User: How does this antibody Fv sit on its target, a DUF427 domain-containing protein?

Target: MKAVWKGATLAESEKTAVVENNHYFPPDSINKEYFRGSDKHTICPWKGKASYYHIIVGDQLNADAAWYYPAPKKAAAHIKNYLAFWHGVEVRE

Starting design: VH: QVELVQSGAEVKKPGESLKISCKGSGYTFTKYYMGWVRQAPGKGLEWMGEILPEISDTEYSPSFQGQVTISADKSISTAYLQWSSLKASDTAMYYCARGTRRNRAMDYWGQGTLVTVSS VL: DIALTQPASVSGSPGQSITISCTGTSSDVMNPSGLSWYQQHPGKAPKLMIYEASKRPSGVSNRFSGSKSGNTASLTISGLQAEDEADYYCSSADNLLRIMVFGGGTKLTVL

Predicted structure:
């Protein structure tokens, strides 16, 4: 699986987890150069508190385009620190 | 042609407020971080924090969190550093510096603003 | 937390090569992509000399080179000249952690 935006490969792994139709990428599969920490948080009742990254490719910005769970509830422990993508990030084989 | 021009030197008393400015020109202001760096007399450089004006993404060094406010006005390509209540220990040279998005390298610096806080 | 350690001073004679070290508290703070070196002459703003651990900006002499090994970054100045006498700072930046830190600085004296 690959996550691609503006021609950049943001993450690539054969070991993604699929939860609620989202591919969650292992934290060691991301290209860190494209990510910036965000202050955005959201709460999922069964996964816990999500944190976000901005995606930056050259001078292009995709705000809050990735999320992850740094301290997930038990039912989501298998995706701890895994990244999922939205906001026009292409996820494909 | 990239230029960062800072506001002039300030002489203040403890407890007073202050807002200093850094105007960027010769580049797209919103596409770069603007950082603030303190240098106390005879001391080294200290990163205070930065802003990405495009989305107002602001971060502070732990040492300066709650001590200053960093802001920007995109319409006039200007970043600000602000104190609500100055201390004598705030006496220092303050630089603004432009940082690239990829590596945060500070490739252009302002001339510095000397702030003197004394009774 | 994140810290960068530099020697307080180094010295060399004209024509010699010298190396200034910058040691991080962990490998996480020594990511080459965020490592930079700055030169500061007295009364002047700092000038970027090296970025991404080893790259020189346009207009910086090839006498200045940067490298990294383990948790230590190095700035090497070859063919020392009198105008190289300045303070030198390393810095580390990390976009994921949203942080930047400077080393304590090294005064280079050319004797």
């Amino acid at each position: 699986m690959k996550a691609v935006w503006k021609g950049a490969t943001l993450a690539e792994s054969e070991k993604t987890a699929v939860v609620e139709n989202n591919h969650y990428f292992p934290p060691d599969s991301i290209n860190k150069e494209y990510f910036r920490g965000s202050d955005k948080h959201t709460i999922c009742p069964w996964k816990g508190k999500a944190s976000y990254y901005h995606i930056i490719v050259g001078d292009q910005l995709n705000a809050d385009a990735a999320w992850y769970y740094p301290a997930p509830k038990k039912a989501a422990a298998h995706i701890k620190n895994y990244l999922a993508f939205w906001h026009g990030v292409e996820v494909r084989e | 042609q990239v230029e960062l021009v800072q506001s002039g030197a300030e002489v203040k008393k403890p407890g007073e407020s202050l807002k200093i400015s850094c105007k960027g020109s010769g580049y797209t202001f919103t596409k770069y971080y603007m950082g603030w760096v303190r240098q106390a007399p005879g001391k080294g450089l200290e990163w205070m924090g930065e802003i990405l004006p495009e989305i107002s993404d602001t971060e502070y060094s732990p040492s300066f969190q709650g001590q200053v406010t960093i802001s920007a006005d995109k319409s006039i390509s200007t970043a600000y550093l602000q104190w609500s209540s100055l201390k004598a220990s705030d006496t220092a040279m303050y630089y603004c510096a432009r940082g690239t998005r990829r590596n945060r390298a500070m490739d252009y610096w302002g001339q510095g603003t000397l702030v003197t806080v004394s009774s | 937390d994140i810290a960068l350690t530099q020697p307080a001073s180094v010295s060399g004679s004209p024509g010699q090569s010298i190396t200034i070290s910058c040691t991080g508290t962990s490998s996480d703070v020594m990511n080459p992509s965020g490592l930079s070196w700055y030169q500061q002459h007295p009364g002047k703003a700092p000038k970027l000399m090296i970025y991404e651990a080893s790259k020189r900006p346009s207009g910086v002499s090839n006498r200045f080179s940067g490298s990294k090994s383990g948790n230590t970054a190095s700035l090497t100045i070859s063919g020392l000249q009198a105008e190289d006498e300045a303070d030198y700072y390393c810095s580390s930046a990390d976009n994921l952690l949203r942080i930047m830190v400077f080393g304590g600085g090294t005064k280079l004296t050319v004797l």

Expert: Structures and binding effects here are all computed, not measured. HC and LC mark the binder's heavy and light chains, each numbered sequentially; unmarked residues are the target's.

The interface centres on Arg36, on a target strand. HC Tyr33 hydrogen-bonds to it, while HC Glu50 and HC Asp57 form salt bridges. LC CDR3 covers the stretch from Lys32 to Asp39.

User: What happens with HC Lys31 to Asn and HC Ile55 to Gln?

Expert: The variant ranks lower than the parent, meaning the best design so far, and has no reliable pose. HC Ile55 in CDR2 lay against His54 and Leu61, which may favor a nonpolar partner. HC Lys31 only grazed Asp59.

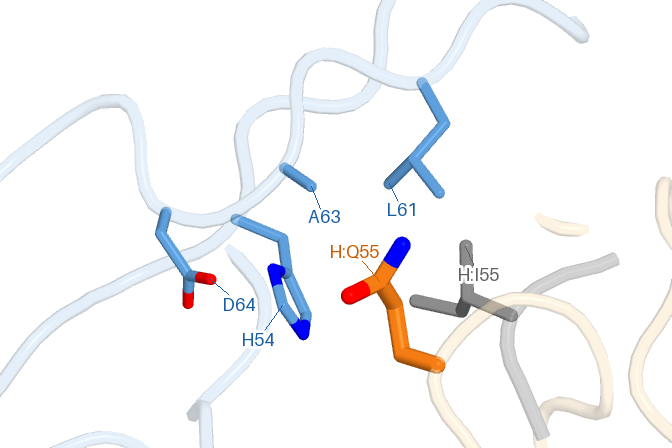
HC Ile55 to Gln near His54 and Leu61, with the old side chain gray, the new orange and target residues blue. Dashes in these pictures mark polar contacts in a single prediction; the text goes by what most predictions agree on, which may be fewer bonds.

User: And HC Asp57 to Leu with LC Asn95 to Ser?

Expert: Predicted affinity falls. Both original residues engaged Arg36, and leucine cannot form a salt bridge, but the pose is too uncertain to show what changes.

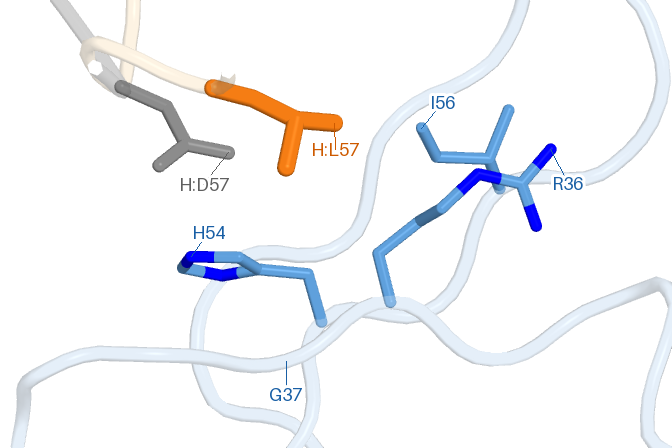
HC Asp57 to Leu near Arg36 and His54.

User: What about HC Arg101 to Leu?

Expert: Predicted affinity rises sharply, and this becomes the parent. In HC CDR3, arginine touched Ile56 and hydrogen-bonded to the Asp59 backbone; leucine rests against Asp59. Elsewhere, LC Asn95 gains a hydrogen bond to Arg36, and LC Leu96 a backbone bond to Phe35. The shorter, uncharged side chain may let both chains seat better.

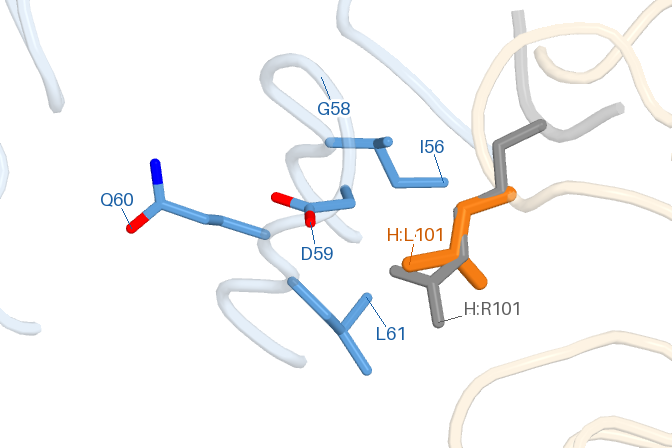
HC Arg101 to Leu near Ile56 and Asp59.

User: HC Leu101 to Val with LC Arg98 to Leu?

Expert: This ranks far worse, with no dependable pose. Valine shortens the side chain facing Asp59, and leucine cannot keep LC Arg98's salt bridge to Asp39. Either could matter.

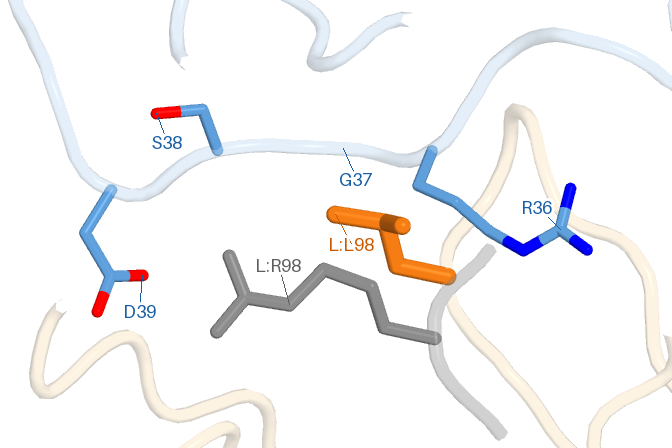
LC Arg98 to Leu near Arg36 and Asp39.

User: LC Asn95 to Thr?

Expert: The modelled interface deteriorates badly. Asparagine bonded to Arg36 and, through its backbone, Gly37; threonine only brushes Lys32 and Phe35. LC Arg98 also loses its salt bridge, suggesting that asparagine positions the whole loop.

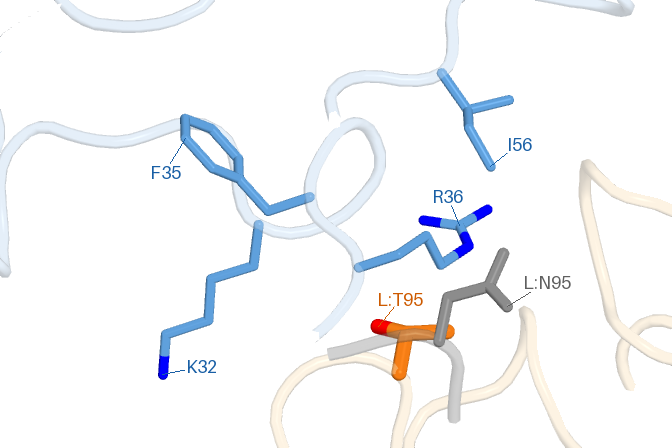
LC Asn95 to Thr near Phe35 and Arg36.

User: HC Leu101 to Phe?

Expert: It ranks lower. The ring reaches Ile56 as well as Asp59, but the parent's two added LC hydrogen bonds disappear. Extra bulk may disturb the seating of the other chain.

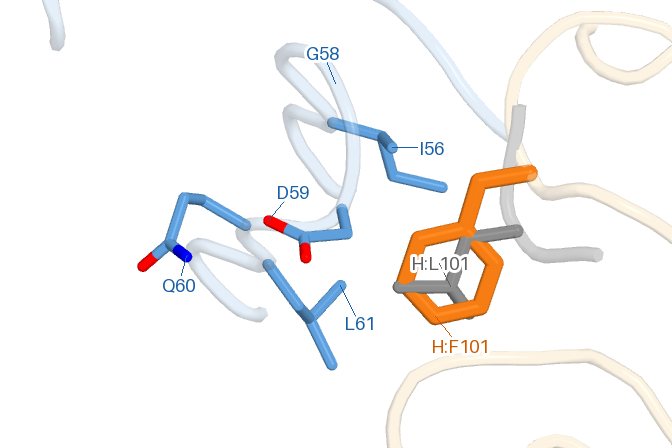
HC Leu101 to Phe near Ile56 and Asp59.

User: How about HC Tyr33 to Ile with HC Leu101 to Glu?

Expert: By the model, this is much less likely to bind. No clear pose emerges, but isoleucine cannot supply tyrosine's hydrogen bond to Arg36, and glutamate may repel Asp59.

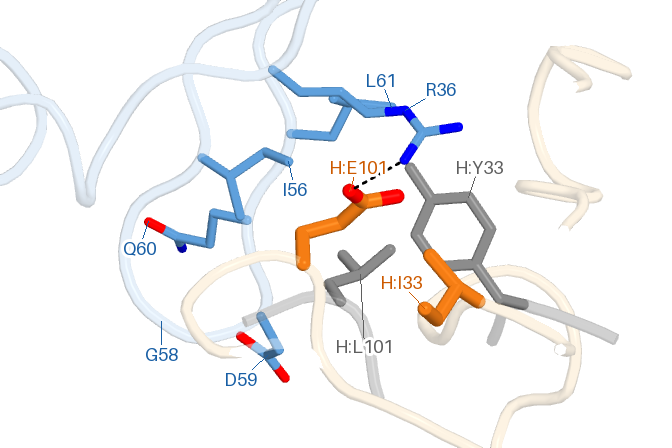
HC Tyr33 to Ile and HC Leu101 to Glu near Arg36 and Asp59.

User: HC Glu59 to Tyr with LC Arg98 to Lys?

Expert: The pair ranks worse. Tyrosine bonds to the Gly37 backbone, where glutamate made little contact. Lysine keeps the Asp39 bridge but leaves Arg36, as does HC Asp57's salt bridge, so a looser hold on Arg36 may be responsible.

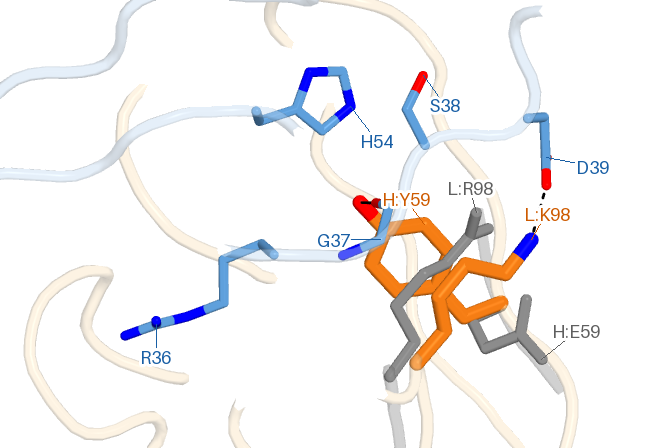
HC Glu59 to Tyr and LC Arg98 to Lys near Gly37 and Asp39.

User: HC Leu52 to Ile with LC Leu96 to Val?

Expert: The ranking is about level, so the parent stays. HC position 52 goes from skimming Leu61 to contacting Arg36. Valine loses Lys32 but retains Phe35, Tyr53 and both backbone bonds, suggesting some tolerance among aliphatic side chains.

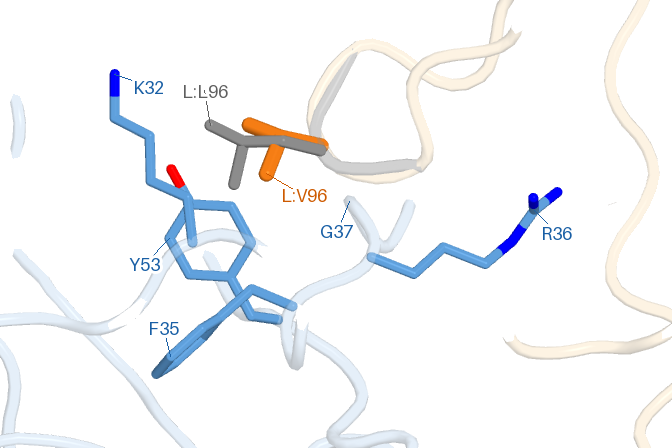
LC Leu96 to Val near Phe35 and Tyr53.

User: HC Leu101 to Lys with HC Arg104 to Asp?

Expert: Predicted affinity falls. Lysine contacts Ile56 instead of Asp59, and aspartate replaces a like charge beside Arg36 with a salt bridge. However, Arg36 loses its bonds to HC Tyr33, HC Asp57 and LC Asn95, which may outweigh that gain.

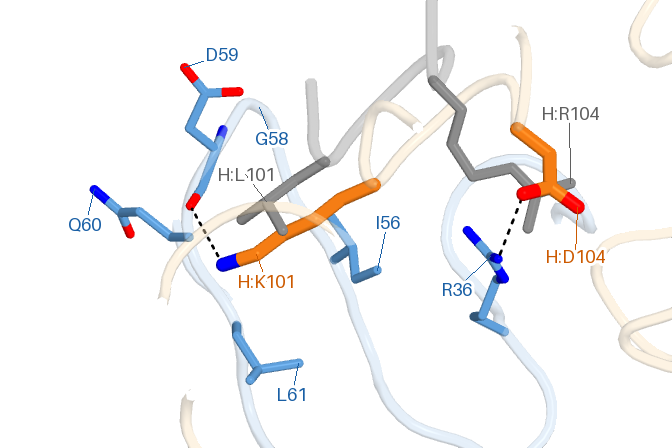
HC Leu101 to Lys and HC Arg104 to Asp near Arg36 and Ile56.

User: What do HC Asp57 to Tyr and HC Leu101 to Asn do?

Expert: The modelled interface deteriorates. Tyrosine trades the Arg36 salt bridge for contact along Gly37 to Asp39, while asparagine bonds to the Gly58 backbone. The pose shifts and HC Tyr33 loses its hydrogen bond to Arg36, another plausible cost.

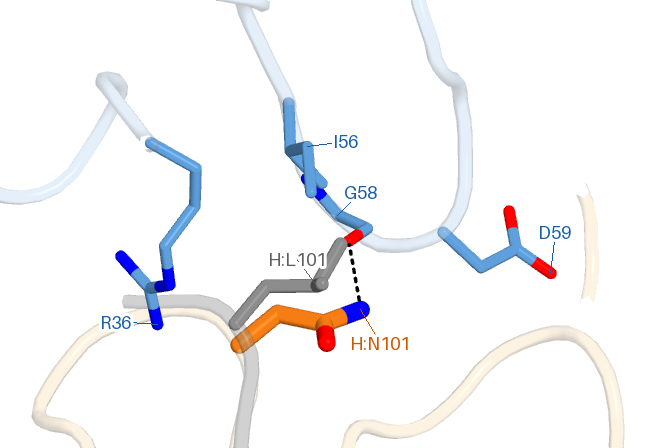
HC Leu101 to Asn near Ile56 and Gly58, with the old binder laid onto the new pose.

User: HC Tyr33 to Ala with LC Arg98 to Trp?

Expert: This variant ranks lower. Alanine hardly reaches Arg36, and tryptophan still covers Arg36 and Gly37 but cannot bridge to Asp39. Bulk apparently does not make up for the lost polar contacts.

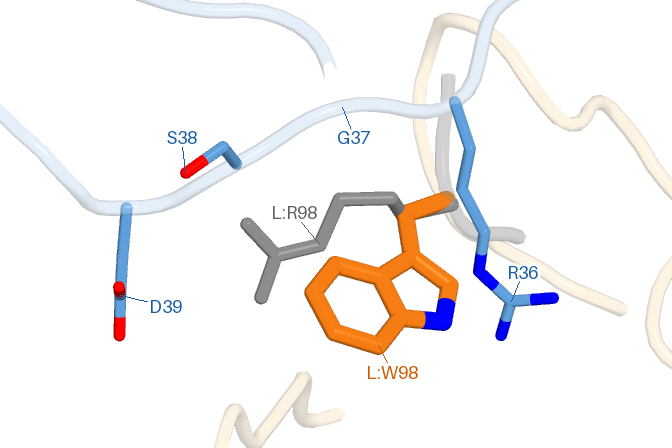
LC Arg98 to Trp near Arg36 and Asp39.

User: HC Glu59 to Tyr with HC Leu101 to Asn?

Expert: Predicted affinity falls steeply. Tyrosine finds no stable partner, and asparagine turns from leucine's Asp59 contact to Ile56 and Gly58. Arg36 loses its bonds to HC Tyr33, HC Glu50 and HC Asp57, probably the main damage.

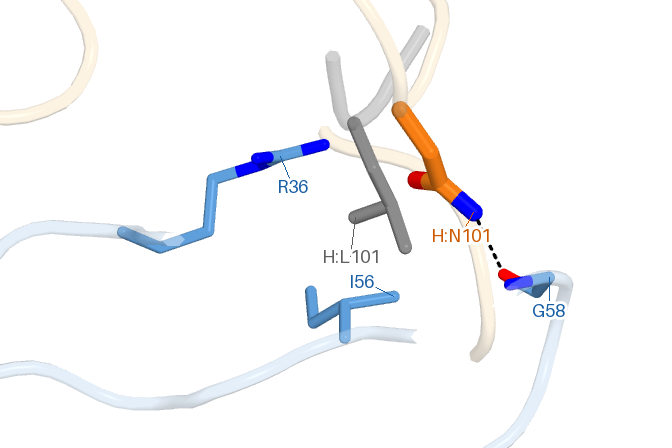
HC Leu101 to Asn near Arg36 and Gly58, with the old binder overlaid on the new pose.

User: LC Ser33 to Leu with LC Leu96 to Ile?

Expert: The modelled interface improves greatly, and both edits carry forward. In LC CDR1, leucine reaches the helix residue Glu33, where serine had no lasting contact. Isoleucine keeps Lys32, Phe35 and the Gly37 backbone bond, and HC Leu101 gains Ile56. Broader packing may explain the rise, though neither edit can be credited alone.

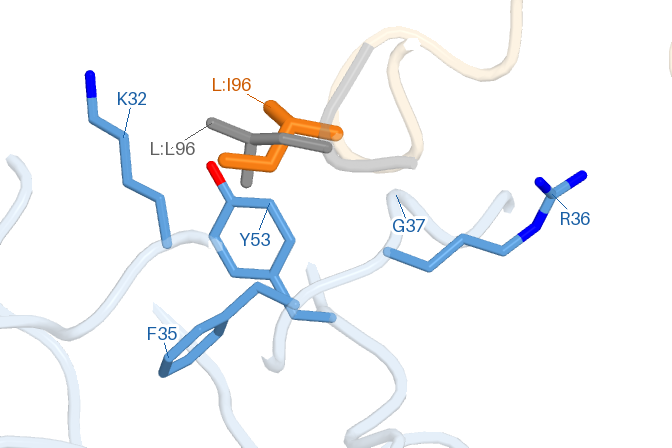
LC Leu96 to Ile near Lys32 and Phe35.

User: LC Leu33 to Ala with LC Asn95 to Phe?

Expert: It ranks far lower. Alanine nearly loses Glu33. Phenylalanine touches Glu33 and Arg36 but lacks asparagine's hydrogen-bonding amide. HC Tyr33 and HC Glu50 also release Arg36, perhaps because the ring crowds the site.

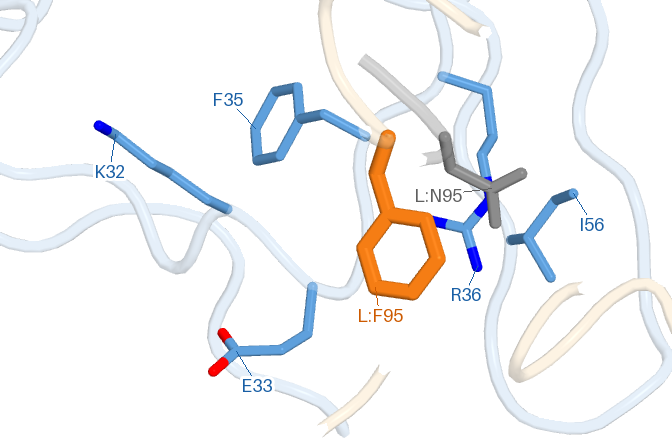
LC Asn95 to Phe near Glu33 and Arg36.

User: And HC Leu101 to Asn by itself?

Expert: Binding is less likely, by the model. Asparagine keeps Ile56 and swaps packing against Asp59 for a bond to its backbone, resembling the starting arginine. The position seems to prefer a medium-sized nonpolar side chain.

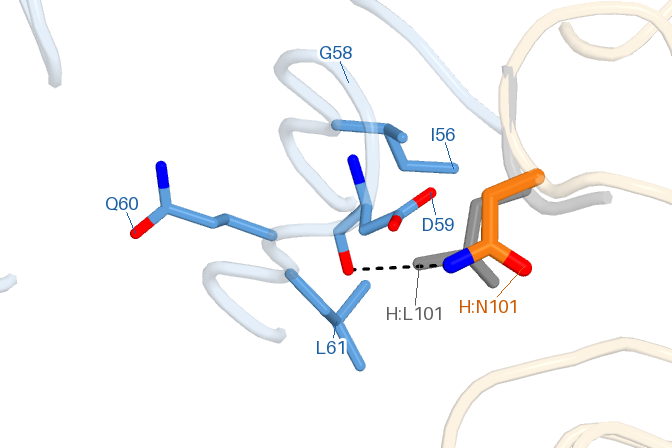
HC Leu101 to Asn near Ile56 and Asp59.

User: HC Pro53 to Val with HC Asp57 to Glu?

Expert: This ranks higher and becomes the parent. The longer glutamate gives up the Arg36 bridge and hydrogen-bonds to His54 and the Asp39 backbone, despite the nearby negative charge. Neither proline nor valine holds a target contact, though the swap might relax HC CDR2. Their contributions cannot be separated.

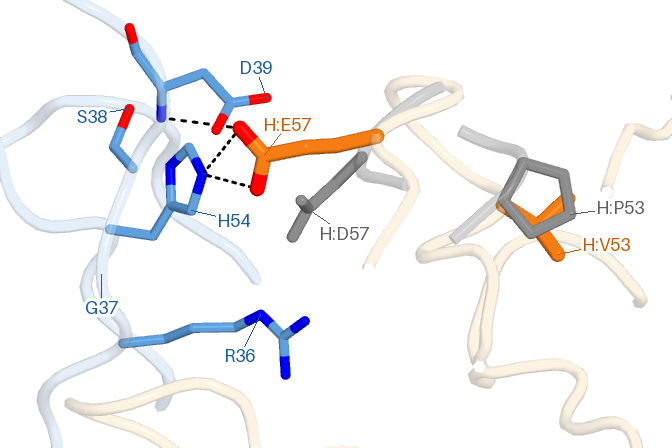
HC Pro53 to Val and HC Asp57 to Glu, shown with Asp39 and His54.

User: LC Arg98 to Tyr?

Expert: Predicted affinity falls sharply. Tyrosine preserves the contacts with Arg36 and Gly37 but loses the Asp39 salt bridge, while HC Tyr33 and HC Glu50 disengage from Arg36. That bridge may help anchor the wider interface.

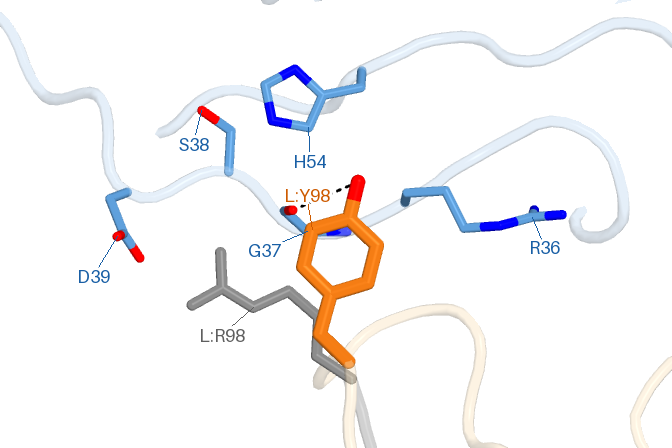
LC Arg98 to Tyr near Gly37 and Asp39.

User: Which design ranks best overall?

Expert: The one carrying HC Val53, HC Glu57, HC Leu101, LC Leu33 and LC Ile96. It ranks far above the start, with a confidently predicted interface.

Sequence: VH: QVELVQSGAEVKKPGESLKISCKGSGYTFTKYYMGWVRQAPGKGLEWMGEILVEISETEYSPSFQGQVTISADKSISTAYLQWSSLKASDTAMYYCARGTLRNRAMDYWGQGTLVTVSS VL: DIALTQPASVSGSPGQSITISCTGTSSDVMNPLGLSWYQQHPGKAPKLMIYEASKRPSGVSNRFSGSKSGNTASLTISGLQAEDEADYYCSSADNILRIMVFGGGTKLTVL

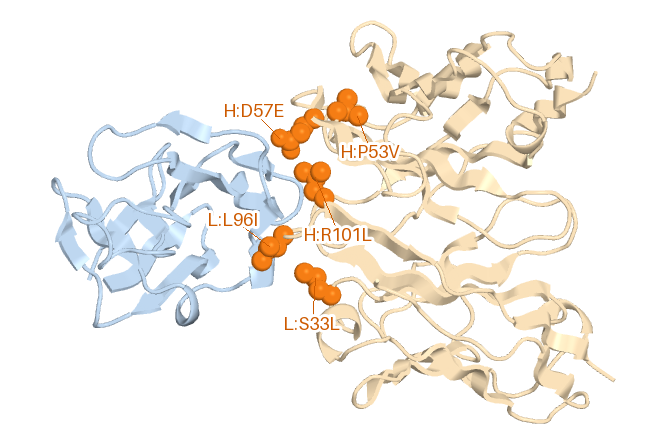
The final complex, with the target pale blue, the binder pale orange and side chains that differ from the start as orange spheres.

User: What does this target want from a binder?

Expert: The predictions favor surrounding Arg36 with an aromatic hydroxyl at HC Tyr33, an acid at HC Glu50 and a small amide at LC Asn95, while LC Arg98 bridges to Asp39. Around that core they favor aliphatic packing: HC Leu101 on Ile56 and Asp59, HC Ile55 on His54 and Leu61, LC Ile96 on Phe35 and Tyr53, and LC Leu33 on Glu33. HC Glu57 adds hydrogen bonds to His54 and Asp39, although its support, like that for LC Leu33 and LC Ile96, comes from paired edits.

They disfavor charged, polar or aromatic replacements for HC Leu101, replacing LC Asn95 or LC Arg98, and new contacts that cost Arg36 its bonds to HC Tyr33 or HC Glu50.